Student: The target is a PemK/MazF family toxin from Deinococcus, with this sequence: MTSLIGAVLKVDLPEARPRGIEQARPRPAIVVGVPDLIAPQKYPGLIVVPLTSKVEKYGDFDRRLYPILPQDVGGLTTVSIALCPQVRFIGASRVQAYLGHLPADDIEIIRAALRQMLAL

The starting binder is this nanobody: QVQLVESGGGLVQAGGSLRLSCAASGSTYPPDFMGWYRQAPGKQRDFLAVILIGGSTNYADSVKGRFTISRDNAKNTAYLQMNSLKVEDTAVYYCAAMLLAGGGSVYWGQGTQVTVSS

What is the site like?

Tutor: It includes the target's N-terminal stretch, Met1 to Leu4, residues around Asp36 and Leu46, and a helix and strand spanning Ala92 to Tyr98. Numbering is sequential along each chain, with no antibody scheme. All structures and outcomes here are computed rather than measured, and may be mistaken.

Student: The starting design is the running best, and it has no reliable pose from which to read contacts. Does Met98Tyr, in its CDR3, make a better or a worse binder?

Tutor: A worse one, by prediction. A flexible side chain becomes a rigid ring, but the mutant also lacks a reliable pose, so the cause is unclear.

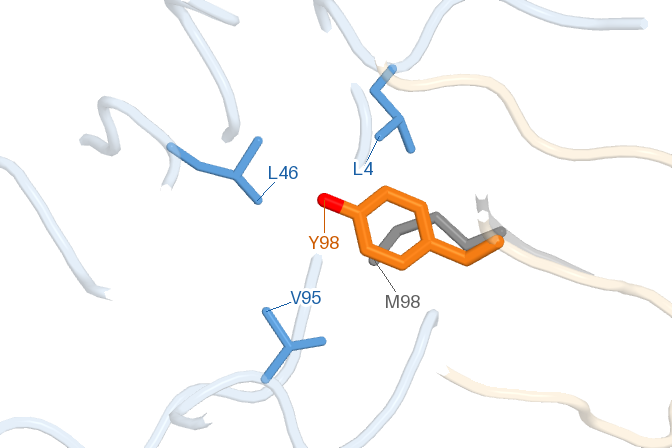
Met98Tyr near target Leu4, Leu46 and Val95, with the old side chain gray, the new one orange and target residues blue. The close-ups each come from a single predicted structure, whose polar contacts are dashed; some don't hold up in repeat predictions, and the text doesn't count them.

Student: Is Gly103Asn/Gly104Ser/Val106Ile, also in CDR3, going to bind worse?

Tutor: No, it is predicted to bind about equally. Two polar side chains and a slightly larger hydrophobic one leave the pose unsettled, and none is kept.

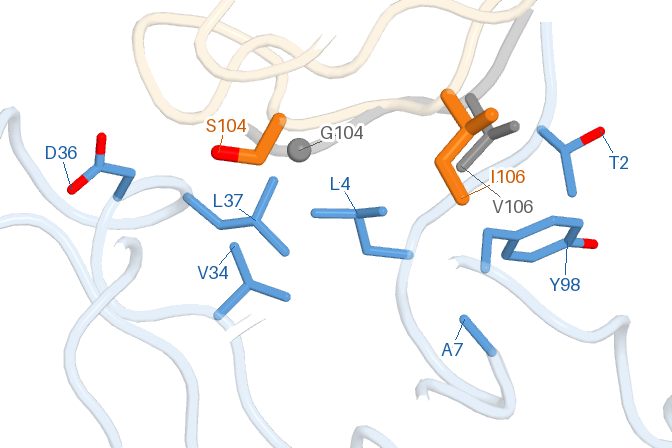
Val106Ile and Gly104Ser, with target residues including Thr2, Leu4 and Tyr98.

Student: Where does Asn58Ala, which removes an amide from CDR2, land relative to the running best?

Tutor: Below it in the predictions, with no dependable contacts to explain why.

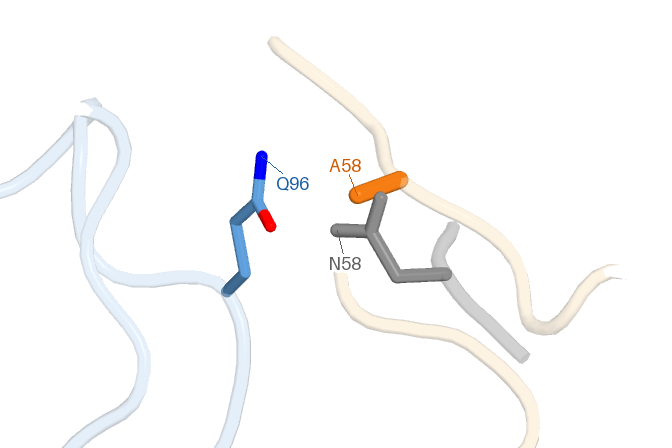
Asn58Ala beside target Gln96.

Student: Is binding preserved, improved or reduced following Leu52Met in CDR2?

Tutor: Preserved, as modelled. Both side chains are hydrophobic and similar in size, which may be why. The pose stays uncertain, and leucine stays.

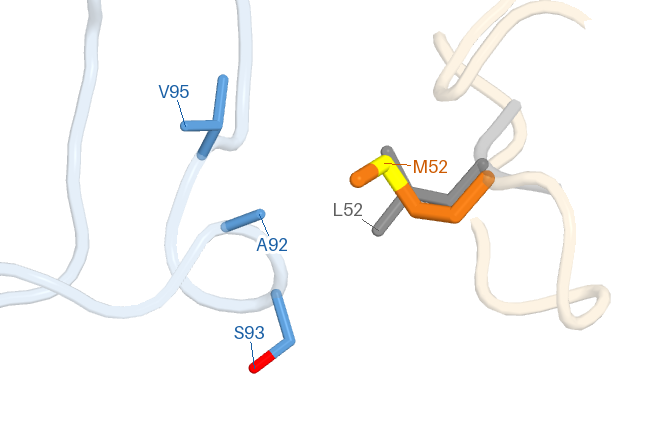
Leu52Met with target Ala92, Ser93 and Val95.

Student: How would you sort the CDR3 pair Gly104Ser/Tyr107Ser: stronger binder, weaker binder or no change?

Tutor: Weaker, by prediction. The loop loses a flexible glycine and an aromatic ring together, and without a trustworthy pose neither swap can be blamed.

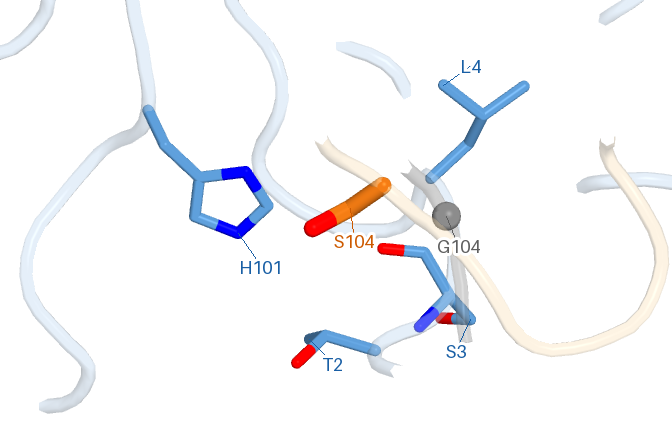
Gly104Ser, with the old binder laid onto the new pose, near target Thr2, Ser3, Leu4 and His101.

Student: Does Phe33Glu/Met98Leu, spanning CDR1 and CDR3, make the binder better or worse?

Tutor: Worse, as computed. One swap trades a ring for a negative charge and the other introduces branching, but no firm placement shows which matters.

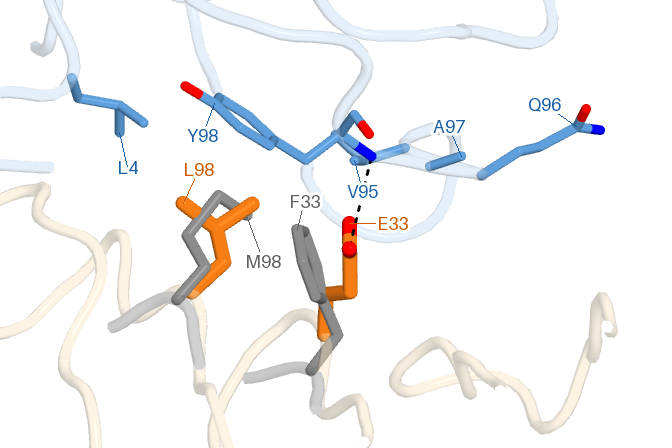
Phe33Glu/Met98Leu with target Leu4 and Val95 through Tyr98.

Student: Will Met98Asp/Tyr107Trp, putting an acid and a larger ring into CDR3, bind worse?

Tutor: Yes, that is the prediction, again without a settled pose. Every mutant so far that replaces binder Met98 does worse, hinting that methionine suits the position, though only the tyrosine swap stands alone.

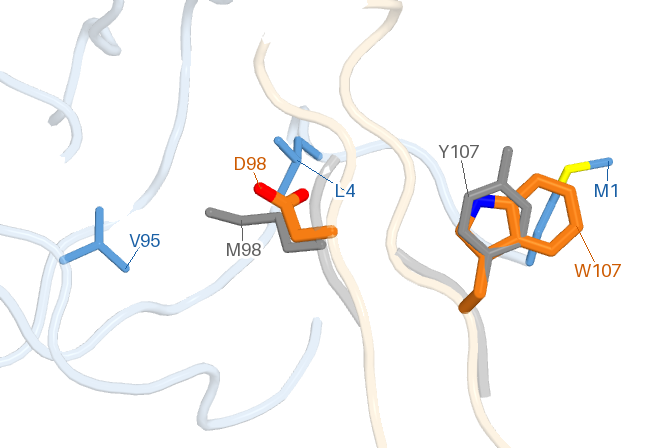
Met98Asp/Tyr107Trp with target Met1, Leu4 and Val95.

Student: Where does Tyr107Ile land against the running best?

Tutor: On par, as predicted. This mutant does have a readable pose, with Ile107 against target Met1, a plausible hydrophobic pairing. It brings no clear gain, so the starting design remains.

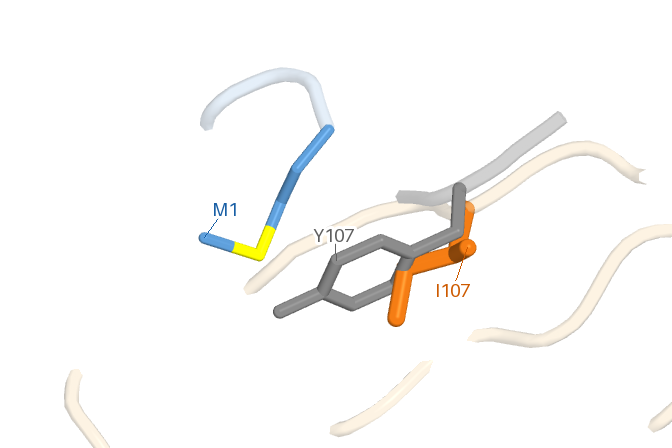
Tyr107Ile beside target Met1.

Student: Does Gly104Phe preserve, improve or reduce binding?

Tutor: It reduces predicted binding. The loop may need glycine's small size or backbone freedom, though serine is tolerated in one combination and the uncertain pose cannot settle the matter.

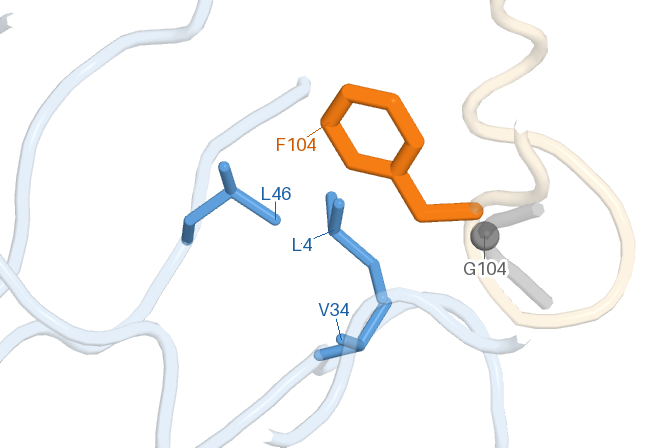
Gly104Phe with target Leu4, Val34 and Leu46.

Student: Which bin takes its CDR3 neighbour Ser105Tyr: stronger, weaker or no change?

Tutor: Stronger, by prediction, and it becomes the running best. The binder now has a defined pose, with Tyr105 lying against target Met1, Thr2 and Ser3. The broad ring probably gives that N-terminal stretch a surface to rest on that serine cannot supply.

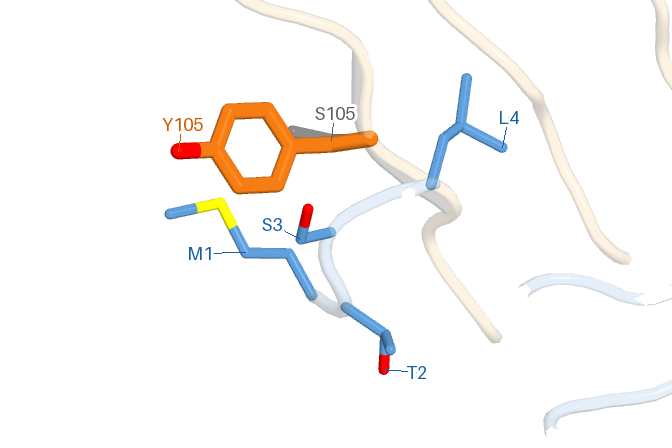
Ser105Tyr with target Met1 through Leu4.

Student: In that design, Leu100 touches target Pro44 and Leu46. Binder Val106 touches target Leu4 and Tyr98 and shares a backbone hydrogen bond with Thr2. Is Leu100Ile/Val106Trp a better or a worse binder?

Tutor: A far better one, as predicted, and both swaps carry forward. Ile100 keeps the old partners and adds target Asp36, Gly45 and Ala92. Trp106 keeps the backbone bond and target Tyr98 but leaves Leu4. Elsewhere, binder Asp32 and Met98 gain target Ala92 and Val95 respectively, while binder Tyr37 and Asn58 lose their packing with target Tyr98 and Gln96. Isoleucine's branching nearer the backbone may fit its patch better, and tryptophan offers a broad aromatic face, but the credit cannot be divided.

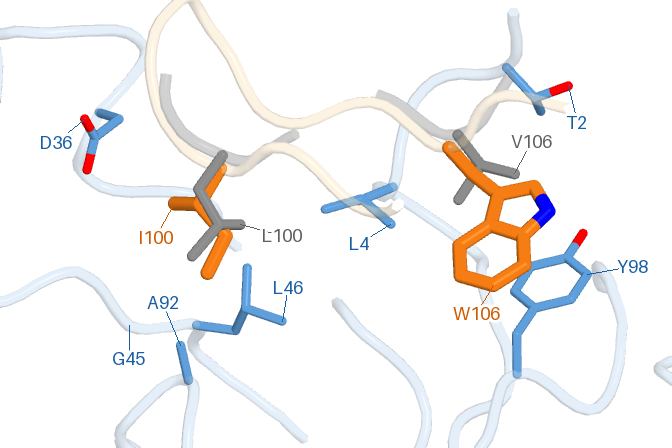
Leu100Ile/Val106Trp with target residues including Thr2, Asp36, Leu46, Ala92 and Tyr98.

Student: Binder Leu52 rests on target Ser93. Is Leu52Gly going to bind worse?

Tutor: Yes, worse in the predictions. Glycine makes no lasting contact, and although binder Val50 and Asn58 pick up target Gln96, that apparently fails to replace leucine's packing.

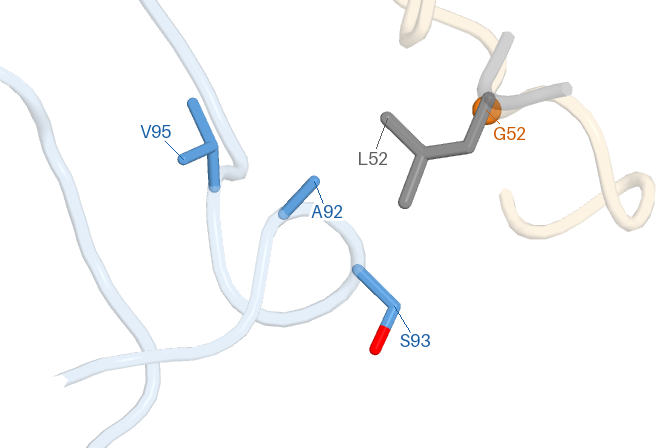
Leu52Gly with target Ala92, Ser93 and Val95.

Student: Leu99 in CDR3 only grazes target Leu4. Where does Leu99Phe land?

Tutor: Below the running best, as computed. The ring still only grazes Leu4, while binder Ile100 loses target Asp36 and Gly45, and binder Tyr105 loses target Thr2. The added bulk may shift the loop and disturb its neighbours.

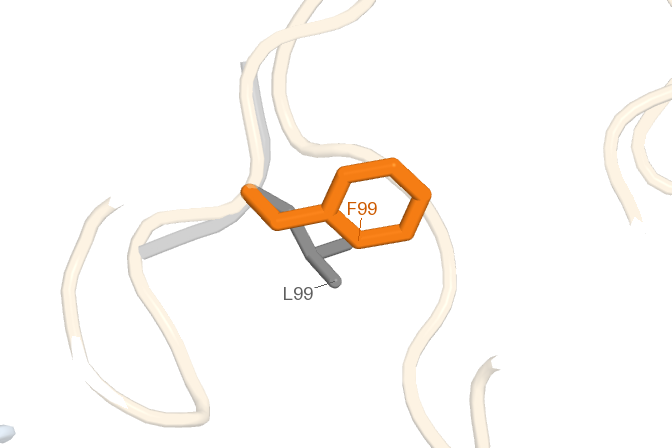
Leu99Phe, with no target residue close enough to be drawn.

Student: Binder Ile100 sits against the patch around target Leu46. Binder Val50 brushes target Gln96, and binder Gly103 brushes target Val34, Asp36 and Leu37. What becomes of binding following Val50Asn/Ile100Trp/Gly103Arg?

Tutor: It is predicted to fall sharply, and the pose becomes unreliable. Tryptophan may be too large for the space isoleucine occupies, but either of the other swaps could contribute.

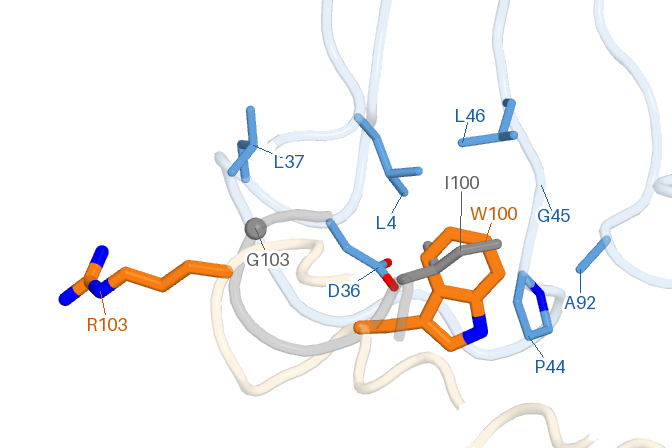
Ile100Trp and Gly103Arg with target residues including Asp36, Leu37, Pro44 and Leu46.

Student: Back to Leu52, resting on target Ser93. Is Leu52Trp stronger, weaker or unchanged?

Tutor: Far weaker, by prediction. Trp52 still touches Ser93, but binder Asp32, Phe33 and Tyr105 lose target Ala92, Ala97 and Thr2 respectively. Among these neighbours, the large ring seems to displace contacts without adding any.

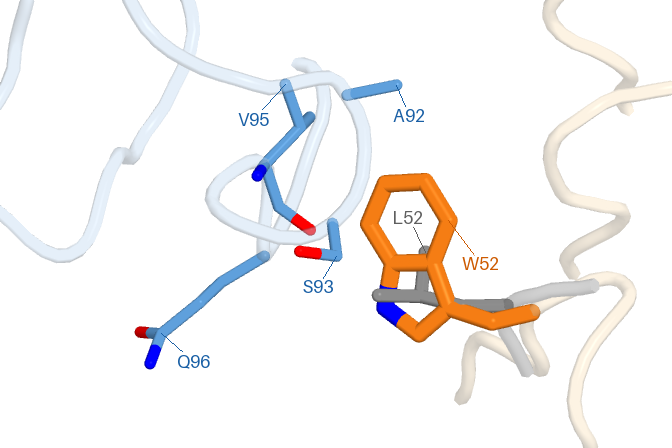
Leu52Trp with target Ala92, Ser93, Val95 and Gln96.

Student: Binder Tyr107 lies against target Met1. Does Tyr107Phe make a better or a worse binder?

Tutor: Neither; predicted binding stays comparable, and tyrosine is retained. Phenylalanine still meets Met1, suggesting the hydroxyl matters little, although binder Tyr105 loses target Thr2.

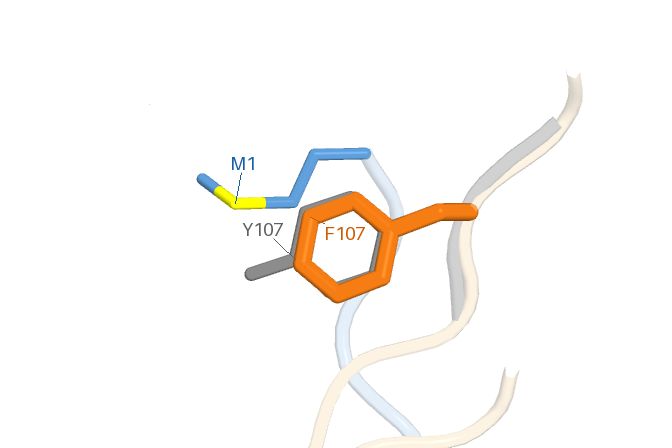
Tyr107Phe beside target Met1.

Student: Binder Val50 and Asn58 only just reach target Gln96, and binder Gly102 skims target Asp36. Will Val50Arg/Asn58Gln/Gly102Lys bind worse?

Tutor: Yes, far worse as modelled, with no dependable pose left. Lysine near an aspartate sounds attractive, but long charged side chains may be hard to accommodate at these spots. Both mutants replacing binder Val50 lose the pose, though neither isolates that swap.

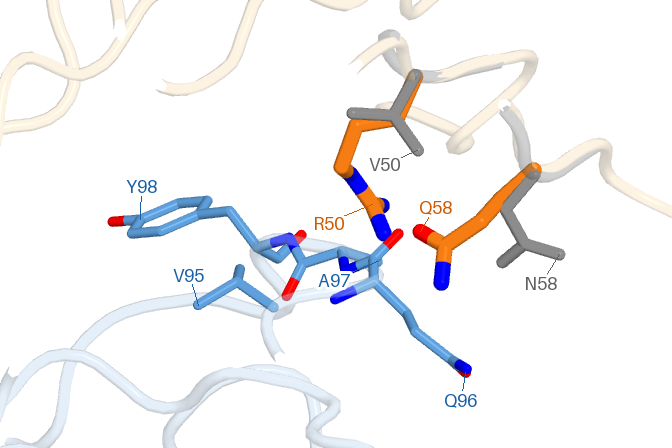
Asn58Gln and Val50Arg, with the mutant laid onto the earlier design's pose, near target Val95 through Tyr98.

Student: Phe33 in CDR1 contacts target Val95 and Ala97. Where does Phe33Asn land relative to the running best?

Tutor: Above it in the predictions, so it is kept. Asn33 hardly reaches Val95, but binder Val50 gains target Gln96, binder Met98 gains target Ala92, and binder Trp106 gains target Leu4. Giving up local packing may let the rest of the interface settle more closely.

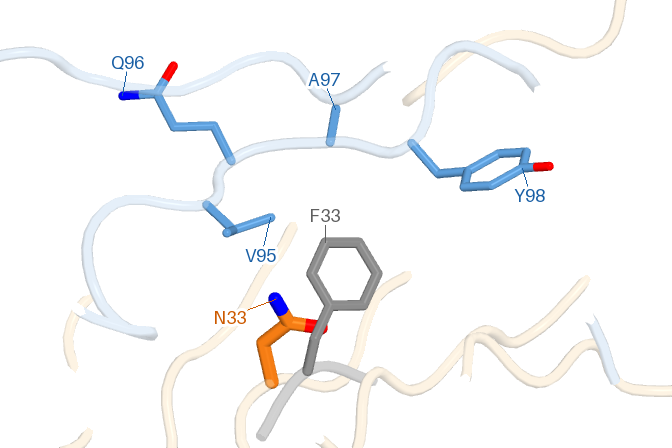
Phe33Asn with target Val95 through Tyr98.

Student: Now binder Asn33 grazes target Val95, binder Leu52 rests on target Ser93, and binder Asn58 brushes target Gln96. Is binding preserved, improved or reduced following Asn33Tyr/Leu52Trp/Asn58Arg?

Tutor: Improved, by prediction, and all three carry forward. Tyr33 lies against target Val95 and Gln96 and hydrogen bonds to the Gln96 backbone. Trp52 touches target Ser93 and Val95 and hydrogen bonds to the Val95 backbone. Arg58 meets target Gln96, which binder Val50 leaves, but sits near the like charge of target Lys10.

Rings carrying hydrogen bond donors plausibly suit this strand, since they can cover it and pair with its backbone. Yet Leu52Trp alone does far worse beside binder Phe33 and Asn58, so its effect seems to depend on its neighbours, and no single swap earns the credit.

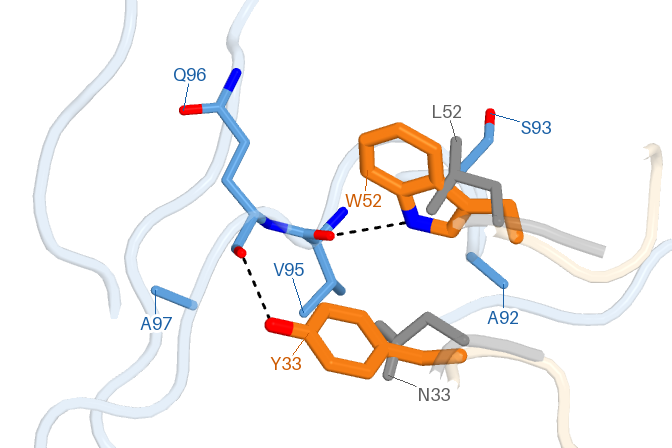
Leu52Trp and Asn33Tyr with target residues including Ser93, Val95 and Gln96.

Student: Which design is best overall?

Tutor: That one, which differs from the start by Phe33Tyr/Leu52Trp/Asn58Arg/Leu100Ile/Ser105Tyr/Val106Trp. It is predicted to bind far better than the start, with a confidently modelled interface. Its sequence is: QVQLVESGGGLVQAGGSLRLSCAASGSTYPPDYMGWYRQAPGKQRDFLAVIWIGGSTRYADSVKGRFTISRDNAKNTAYLQMNSLKVEDTAVYYCAAMLIAGGGYWYWGQGTQVTVSS

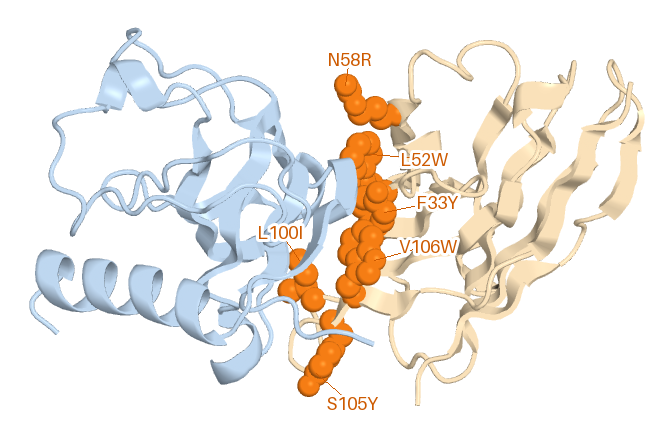
The whole final complex, with the target pale blue, the binder pale orange and side chains that differ from the start as orange spheres.

Student: What does this target want from a binder?

Tutor: The predictions favor a CDR3 running along the target's N-terminus, with backbone hydrogen bonds from binder Gly104 and Trp106 to target Leu4 and Thr2 respectively. They favor tyrosine at binder position 105 over that stretch, and tryptophan at 106 against target Leu4 and Tyr98. Position 107 accepts tyrosine, phenylalanine or isoleucine against target Met1. Medium-sized hydrophobic side chains do the neighbouring packing: Met98 against target Leu4, Ala92 and Val95, and Ile100 against the patch around target Leu46.

Along the target's Val95 to Tyr98 stretch, they favor binder Tyr33 and Trp52, rings that bond to the backbone, introduced together with Arg58. The framework also takes part: Phe47 meets target Ala97, while Trp108 touches target Tyr98 and binder Tyr37 bonds to its backbone.

They disfavor phenylalanine at binder positions 99 and 104, tyrosine at 98, stripping the side chain at 52 or 58, and introducing Trp52 alone. Combinations that put polar or charged residues at 50 while adding bulk and positive charge to CDR3 are also predicted to bind far worse.